# Mutations in a minibinder against a PqqD family protein

The target is a PqqD family protein from unclassified Acidobacteriota.

Target sequence: MTLGNNTIWMISPDVRSTYTEDGAVLLDIKKGVCYGLNPTAARVWGTIEGNSQGLTLESIVNAMERHFPVPRQQLAGDTAECLQKLLHMGLIQLNGHSRSSDAPPGGS

Starting binder sequence: MLSEKERKKILDEIFEDVDKYLKTKDSVYKRLILKKLRKIAGGESLLDIIAYLAKNGKDKKKIEKGFLIIAELWNEVKKEQ

In silico complex, binder last:
Amino acid sequence: MTLGNNTIWMISPDVRSTYTEDGAVLLDIKKGVCYGLNPTAARVWGTIEGNSQGLTLESIVNAMERHFPVPRQQLAGDTAECLQKLLHMGLIQLNGHSRSSDAPPGGS
Amino acid sequence: MLSEKERKKILDEIFEDVDKYLKTKDSVYKRLILKKLRKIAGGESLLDIIAYLAKNGKDKKKIEKGFLIIAELWNEVKKEQ
């Protein structure tokens, strides 16, 4: 229910980021709140940020597999948990927001 | 090791220098920011610096631009360390 397989994840337009040796630092410029990401979360973030049209969970997990030698099902669970946390903090959003004011015709 | 009071003072000075840099584009302010970032780099994280910026910034655009400038200069500090 919470995370659909067809859900497309995008970086919130209100968030700025920079990468560090310890992960990443994010700033939500609307809320005025700053967040630290550990290296794993920073890679999830960077994967989505590198794809401005957004990515599905499957696509994110595919990218993460190249960097983490863990079973795919474990990686998918960890990635989904990471996405859920980022979503609850308002740092990423669902492209299903196309109903908000922009309704792209493709695949959502 | 810098005290909490000394760190807060340096952070406030960094943000003043950022504001002056944004208004003037004079490279002297980038050098002043770098010098102050070097002073706190041993005891402060970038997360702490940006959290302070976000809490004490006056408007969204200045906070955003301050973040970008500080992040850039922090990378320079860490490469030199």

All structures and effects described here are computed, with each prediction judged at the binding interface, and none is measured.

## Trial 1: Glu64 to Tyr

In helix 4 of the starting binder, which is the initial parent, Glu64 touches target Ile29 and forms a salt bridge with target Arg16. Mutation to Tyr has a large negative predicted effect. The variant cannot be placed reliably on the target, probably because a neutral ring cannot replace the charge pairing.

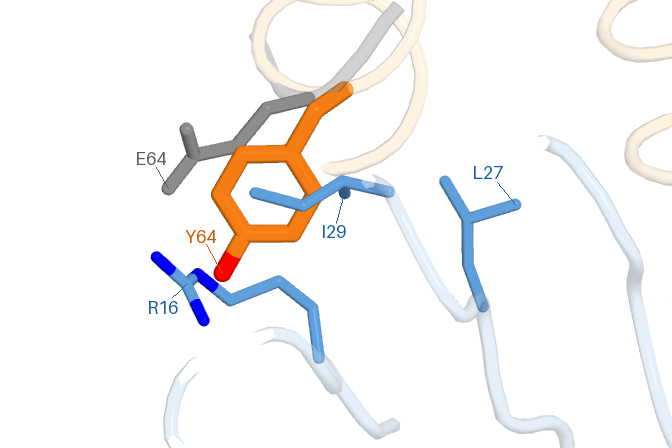
Glu64 to Tyr, overlaid on the parent's pose near target Arg16, Leu27 and Ile29, with the old side chain gray, the new one orange and target residues blue. Dashes in these pictures mark polar contacts in a single prediction; the text goes by what most predictions agree on, which may be fewer bonds.

## Trial 2: Ile50 to Arg

Binder Ile50, in helix 3, rests against target Val25 and Leu27. With Arg here, the design is expected to be a much weaker binder. No dependable binding arrangement emerges, and burying a charge against aliphatic side chains is the likely cost.

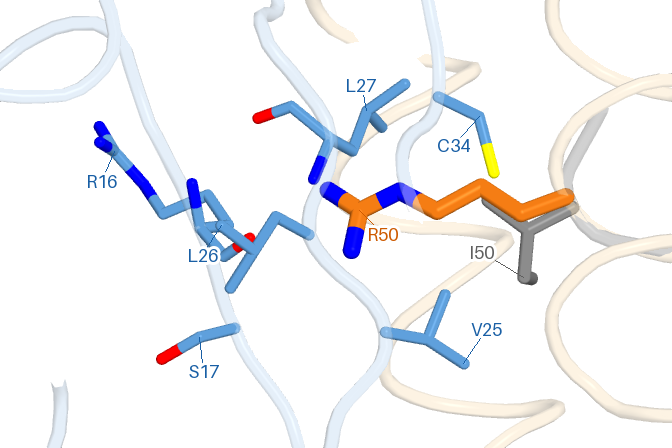
Ile50 to Arg, overlaid on the parent's pose near target Val25, Leu27 and Cys34.

## Trial 3: Gly66 to Lys

Binder Gly66, in helix 4, has no consistent contact with the target. The predicted effect of Lys is neutral, so the parent stands. Lys66 also stays clear of the target, and a new hydrogen bond from binder Asn75 to target Thr18 brings no evident benefit.

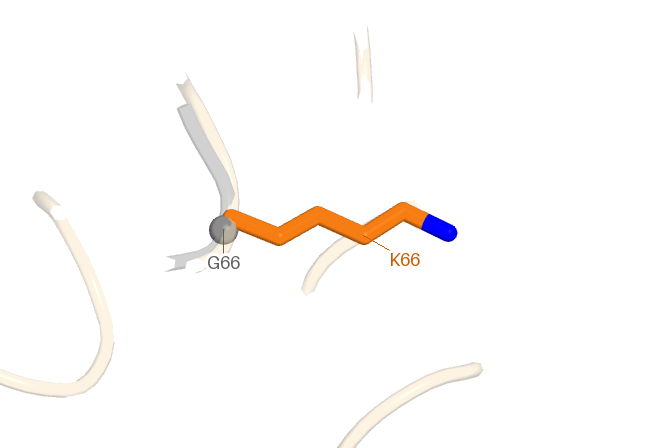
Gly66 to Lys, with no target residue close enough to draw.

## Trial 4: Ala54 to Pro

Binder Ala54, in helix 3, lies against target Gly32. The Pro variant is expected to be a weaker binder. The Gly32 contact disappears, as does that between binder Ile50 and target Leu27. Proline lacks the backbone amide hydrogen used in helical hydrogen bonding and may distort the helix.

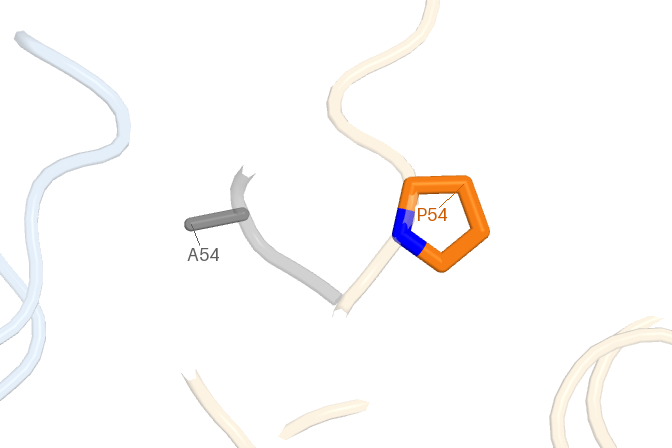
Ala54 to Pro, with the old binder overlaid on the new pose and no target residue close enough to draw.

## Trial 5: Ala71 to Leu

Binder Ala71, in helix 4, meets target Thr18. For Leu, the predicted effect is strongly negative. The binder's placement becomes uncertain, suggesting too little room for a larger side chain.

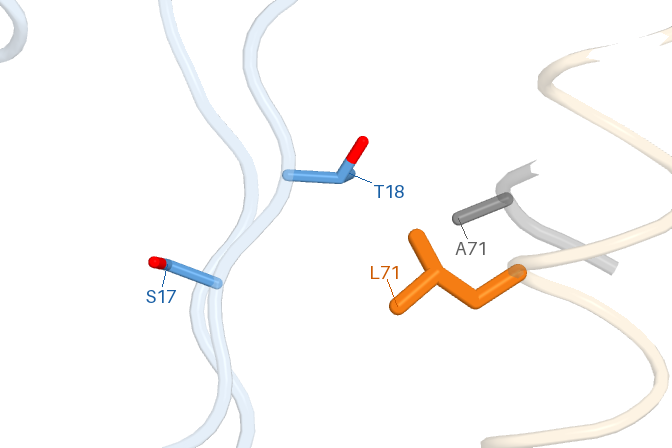
Ala71 to Leu, beside target Ser17 and Thr18.

## Trial 6: Leu32 to Lys

Binder Leu32 sits in helix 2, without lasting target contact. Mutation to Lys has a positive predicted effect, and this variant becomes the parent. Lys32 makes no lasting contact either, so the interface contacts do not explain the gain.

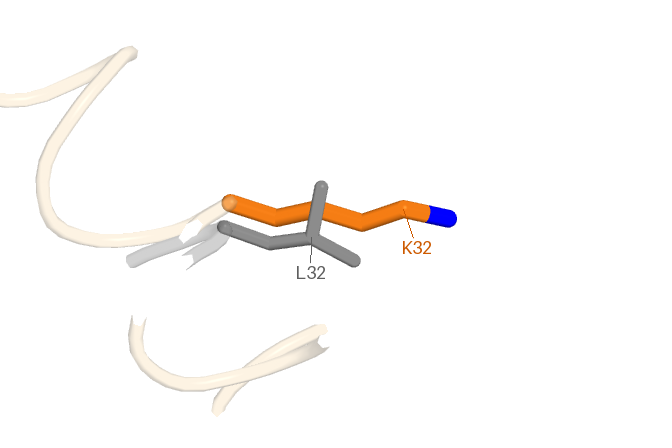
Leu32 to Lys, with no target residue near enough to show.

## Trial 7: Asn75 to Lys

Binder Asn75, in helix 4, only grazes target Thr18 and Tyr19. The Lys variant is expected to be a stronger binder and is carried forward alongside Lys32. Its contact with those residues remains marginal, leaving the cause unclear.

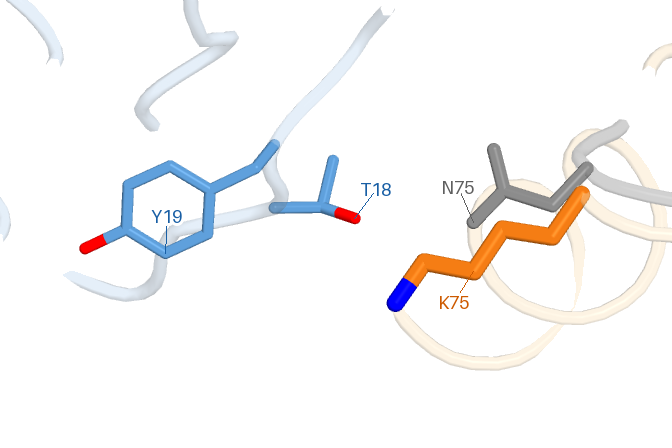
Asn75 to Lys, near target Thr18 and Tyr19.

## Trial 8: Ala71 to Arg

Binder Ala71, which contacts target Thr18, now becomes Arg. A much weaker binder is expected. Arg71 keeps that contact and hydrogen bonds to the backbone of target Ser17, while binder Leu46 gains target Thr18 and binder Leu47 loses target Tyr35. As with Leu at this position, the added bulk probably disturbs the fit.

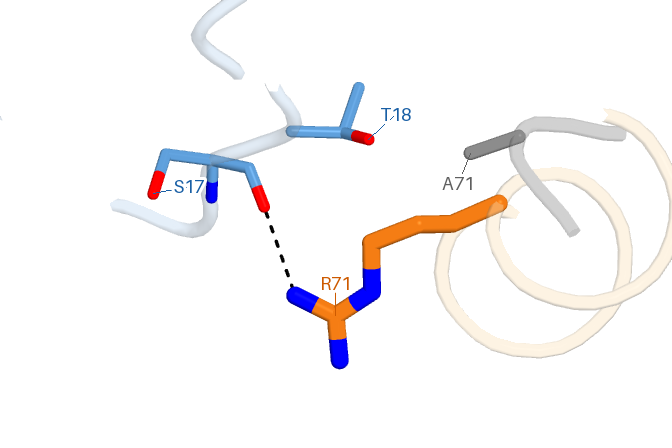
Ala71 to Arg, beside target Ser17 and Thr18.

## Trial 9: Leu46 to Glu

In the current parent, Leu46 of helix 3 contacts target Thr20 and Val25. The predicted effect of Glu is large and negative. Only the Thr20 contact survives, plausibly because a carboxylate is a poor partner for the nonpolar Val25.

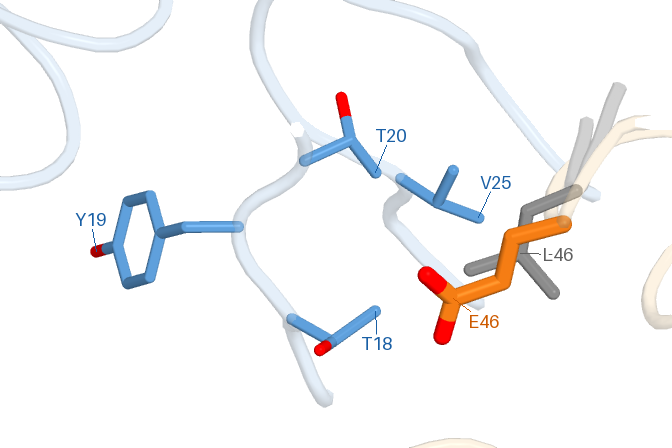
Leu46 to Glu, near target Thr18, Tyr19, Thr20 and Val25.

## Trial 10: Leu47 to Asp

Binder Leu47, in helix 3, covers target Val25, Tyr35 and Gly36. Substituting Asp is expected to give a far weaker binder. Asp47 retains only Val25, and seems too short and polar to cover this strand surface.

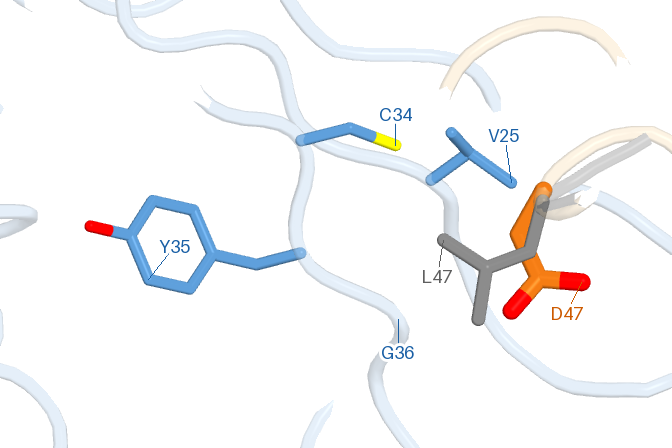
Leu47 to Asp, facing target Val25, Cys34, Tyr35 and Gly36.

## Trial 11: Leu47 to Ser

The same binder leucine, against target Val25, Tyr35 and Gly36, is mutated to Ser. The predicted effect is again strongly negative. Ser47 merely brushes these residues and target Cys34. Since Ser is uncharged, lost hydrophobic bulk is the simplest explanation for both mutations.

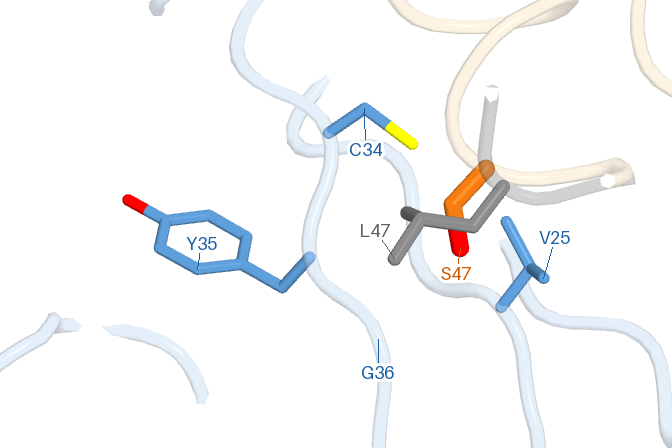
Leu47 to Ser, facing target Val25, Cys34, Tyr35 and Gly36.

## Trial 12: Leu68 to Tyr

Binder Leu68, in helix 4, makes no persistent target contact. With Tyr, the design is expected to be a stronger binder, and it becomes the parent. Tyr68 reaches target Arg16, and binder Ala54 regains the contact with target Gly32 seen at the start. Aromatic rings pair well with arginine, which may account for the gain.

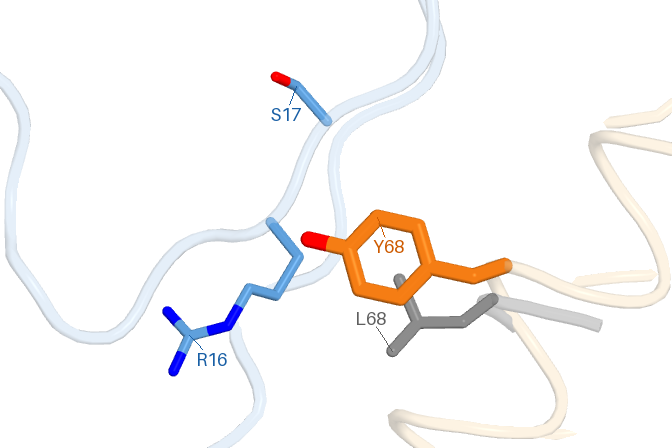
Leu68 to Tyr, near target Arg16 and Ser17.

## Trial 13: Glu64 to Asp

Binder Glu64, salt-bridged to target Arg16 and touching target Ile29, is shortened to Asp. The predicted effect is negative. The salt bridge persists but the Ile29 contact is lost, suggesting that reach matters as well as charge.

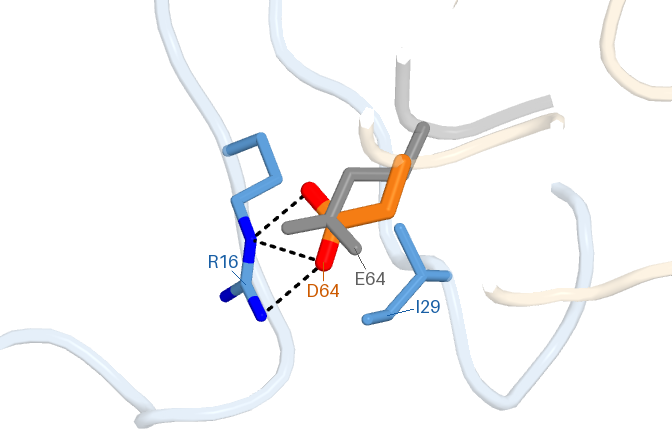
Glu64 to Asp, with target Arg16 and Ile29.

## Trial 14: Ile50 to Val

Binder Ile50, against target Val25 and Leu27, is trimmed to Val. Predicted binding is essentially unchanged, and the parent keeps Ile. Val50 contacts target Cys34 instead, as does binder Ala51. Unlike Arg, a smaller nonpolar residue apparently finds an equivalent fit.

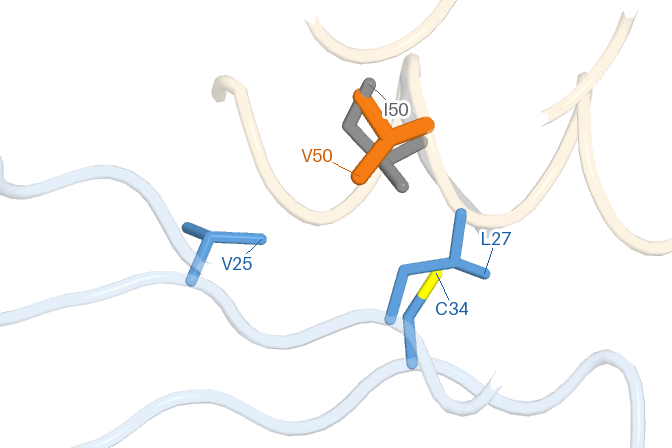
Ile50 to Val, among target Val25, Leu27 and Cys34.

## Trial 15: Phe67 to Met

Binder Phe67, in helix 4, spans target Arg16, Ser17, Thr18 and Leu27. The Met variant is expected to be a much weaker binder. Met67 loses Thr18, and binder Ile50 loses target Leu27. A flexible chain probably fills this site less well than a broad, rigid ring.

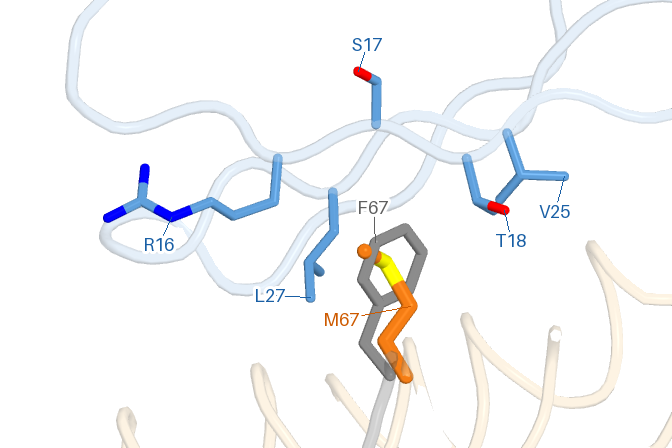
Phe67 to Met, among target Arg16, Ser17, Thr18, Val25 and Leu27.

## Trial 16: Ala54 to Val

Binder Ala54, against target Gly32, is enlarged to Val. The predicted effect is negligible, so Ala stays. Val54 holds the Gly32 contact, while binder Phe67 gains target Val25 and binder Ile50 loses target Leu27. That loss is tolerable here, so the Pro result more likely reflects helix distortion or separation from Gly32.

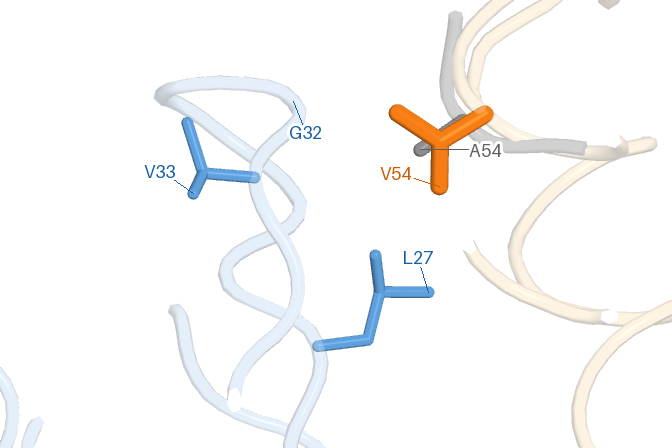
Ala54 to Val, near target Leu27, Gly32 and Val33.

## Trial 17: Glu64 to Leu

Binder Glu64, the partner of target Arg16 and Ile29, is mutated to Leu. The predicted effect is large and negative. Leu64 touches both residues but cannot form the salt bridge, and binder Ile50 loses target Leu27. Both neutral replacements, Tyr and Leu, fare worse than Asp, pointing to charge as the main requirement.

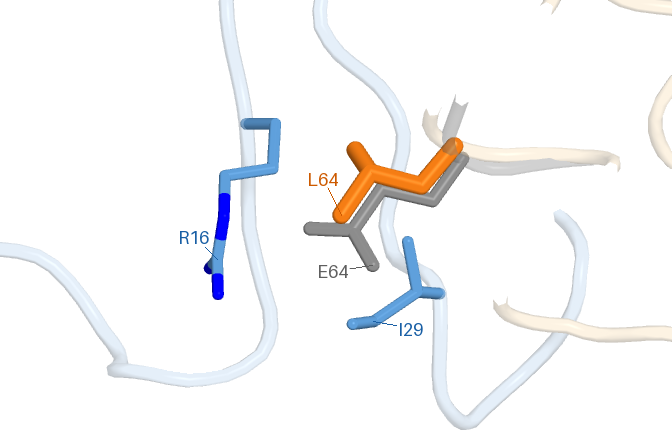
Glu64 to Leu, with target Arg16 and Ile29.

## The resulting design

The best design is that of trial 12, combining Leu32 to Lys, Asn75 to Lys and Leu68 to Tyr. Its interface is predicted with confidence, and it is expected to be a much stronger binder than the starting design.

Final binder sequence: MLSEKERKKILDEIFEDVDKYLKTKDSVYKRKILKKLRKIAGGESLLDIIAYLAKNGKDKKKIEKGFYIIAELWKEVKKEQ

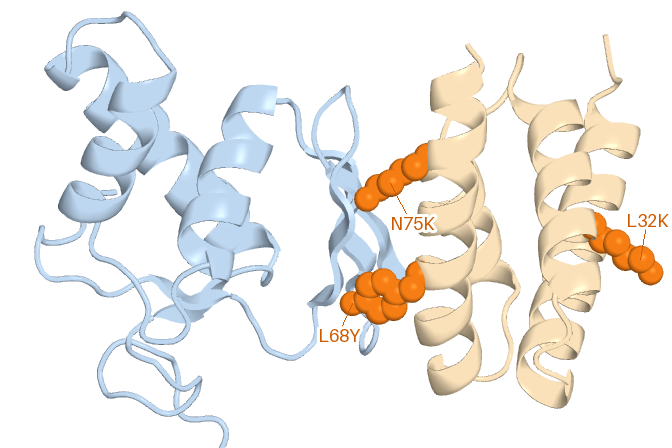
The final complex, with the target pale blue, the binder pale orange and side chains that differ from the start as orange spheres.

## What the target wants from a binder

The predictions favor hydrophobic side chains on binder helix 3, facing the target's strands: Leu46 against Val25, Leu47 across Val25 and Cys34 to Gly36, and Ile50 against Val25 and Leu27. Val serves about equally at binder position 50, and either Ala or Val at 54 suits target Gly32.

On binder helix 4, they favor Glu64 for its charge toward target Arg16 and its reach to Ile29, with Tyr68 also against Arg16. Binder position 67 appears to need an aromatic ring across target Arg16 to Thr18 and Leu27, and position 71 a small residue opposite Thr18. Lys at binder positions 32 and 75 is also favored, though contacts do not explain why.

The binder mutations that the predictions disfavor are charged residues at 46, 47 or 50, a small polar residue at 47, Pro at 54, a neutral or shorter residue at 64, Met in place of the ring at 67, and bulk at 71, even when it adds a hydrogen bond.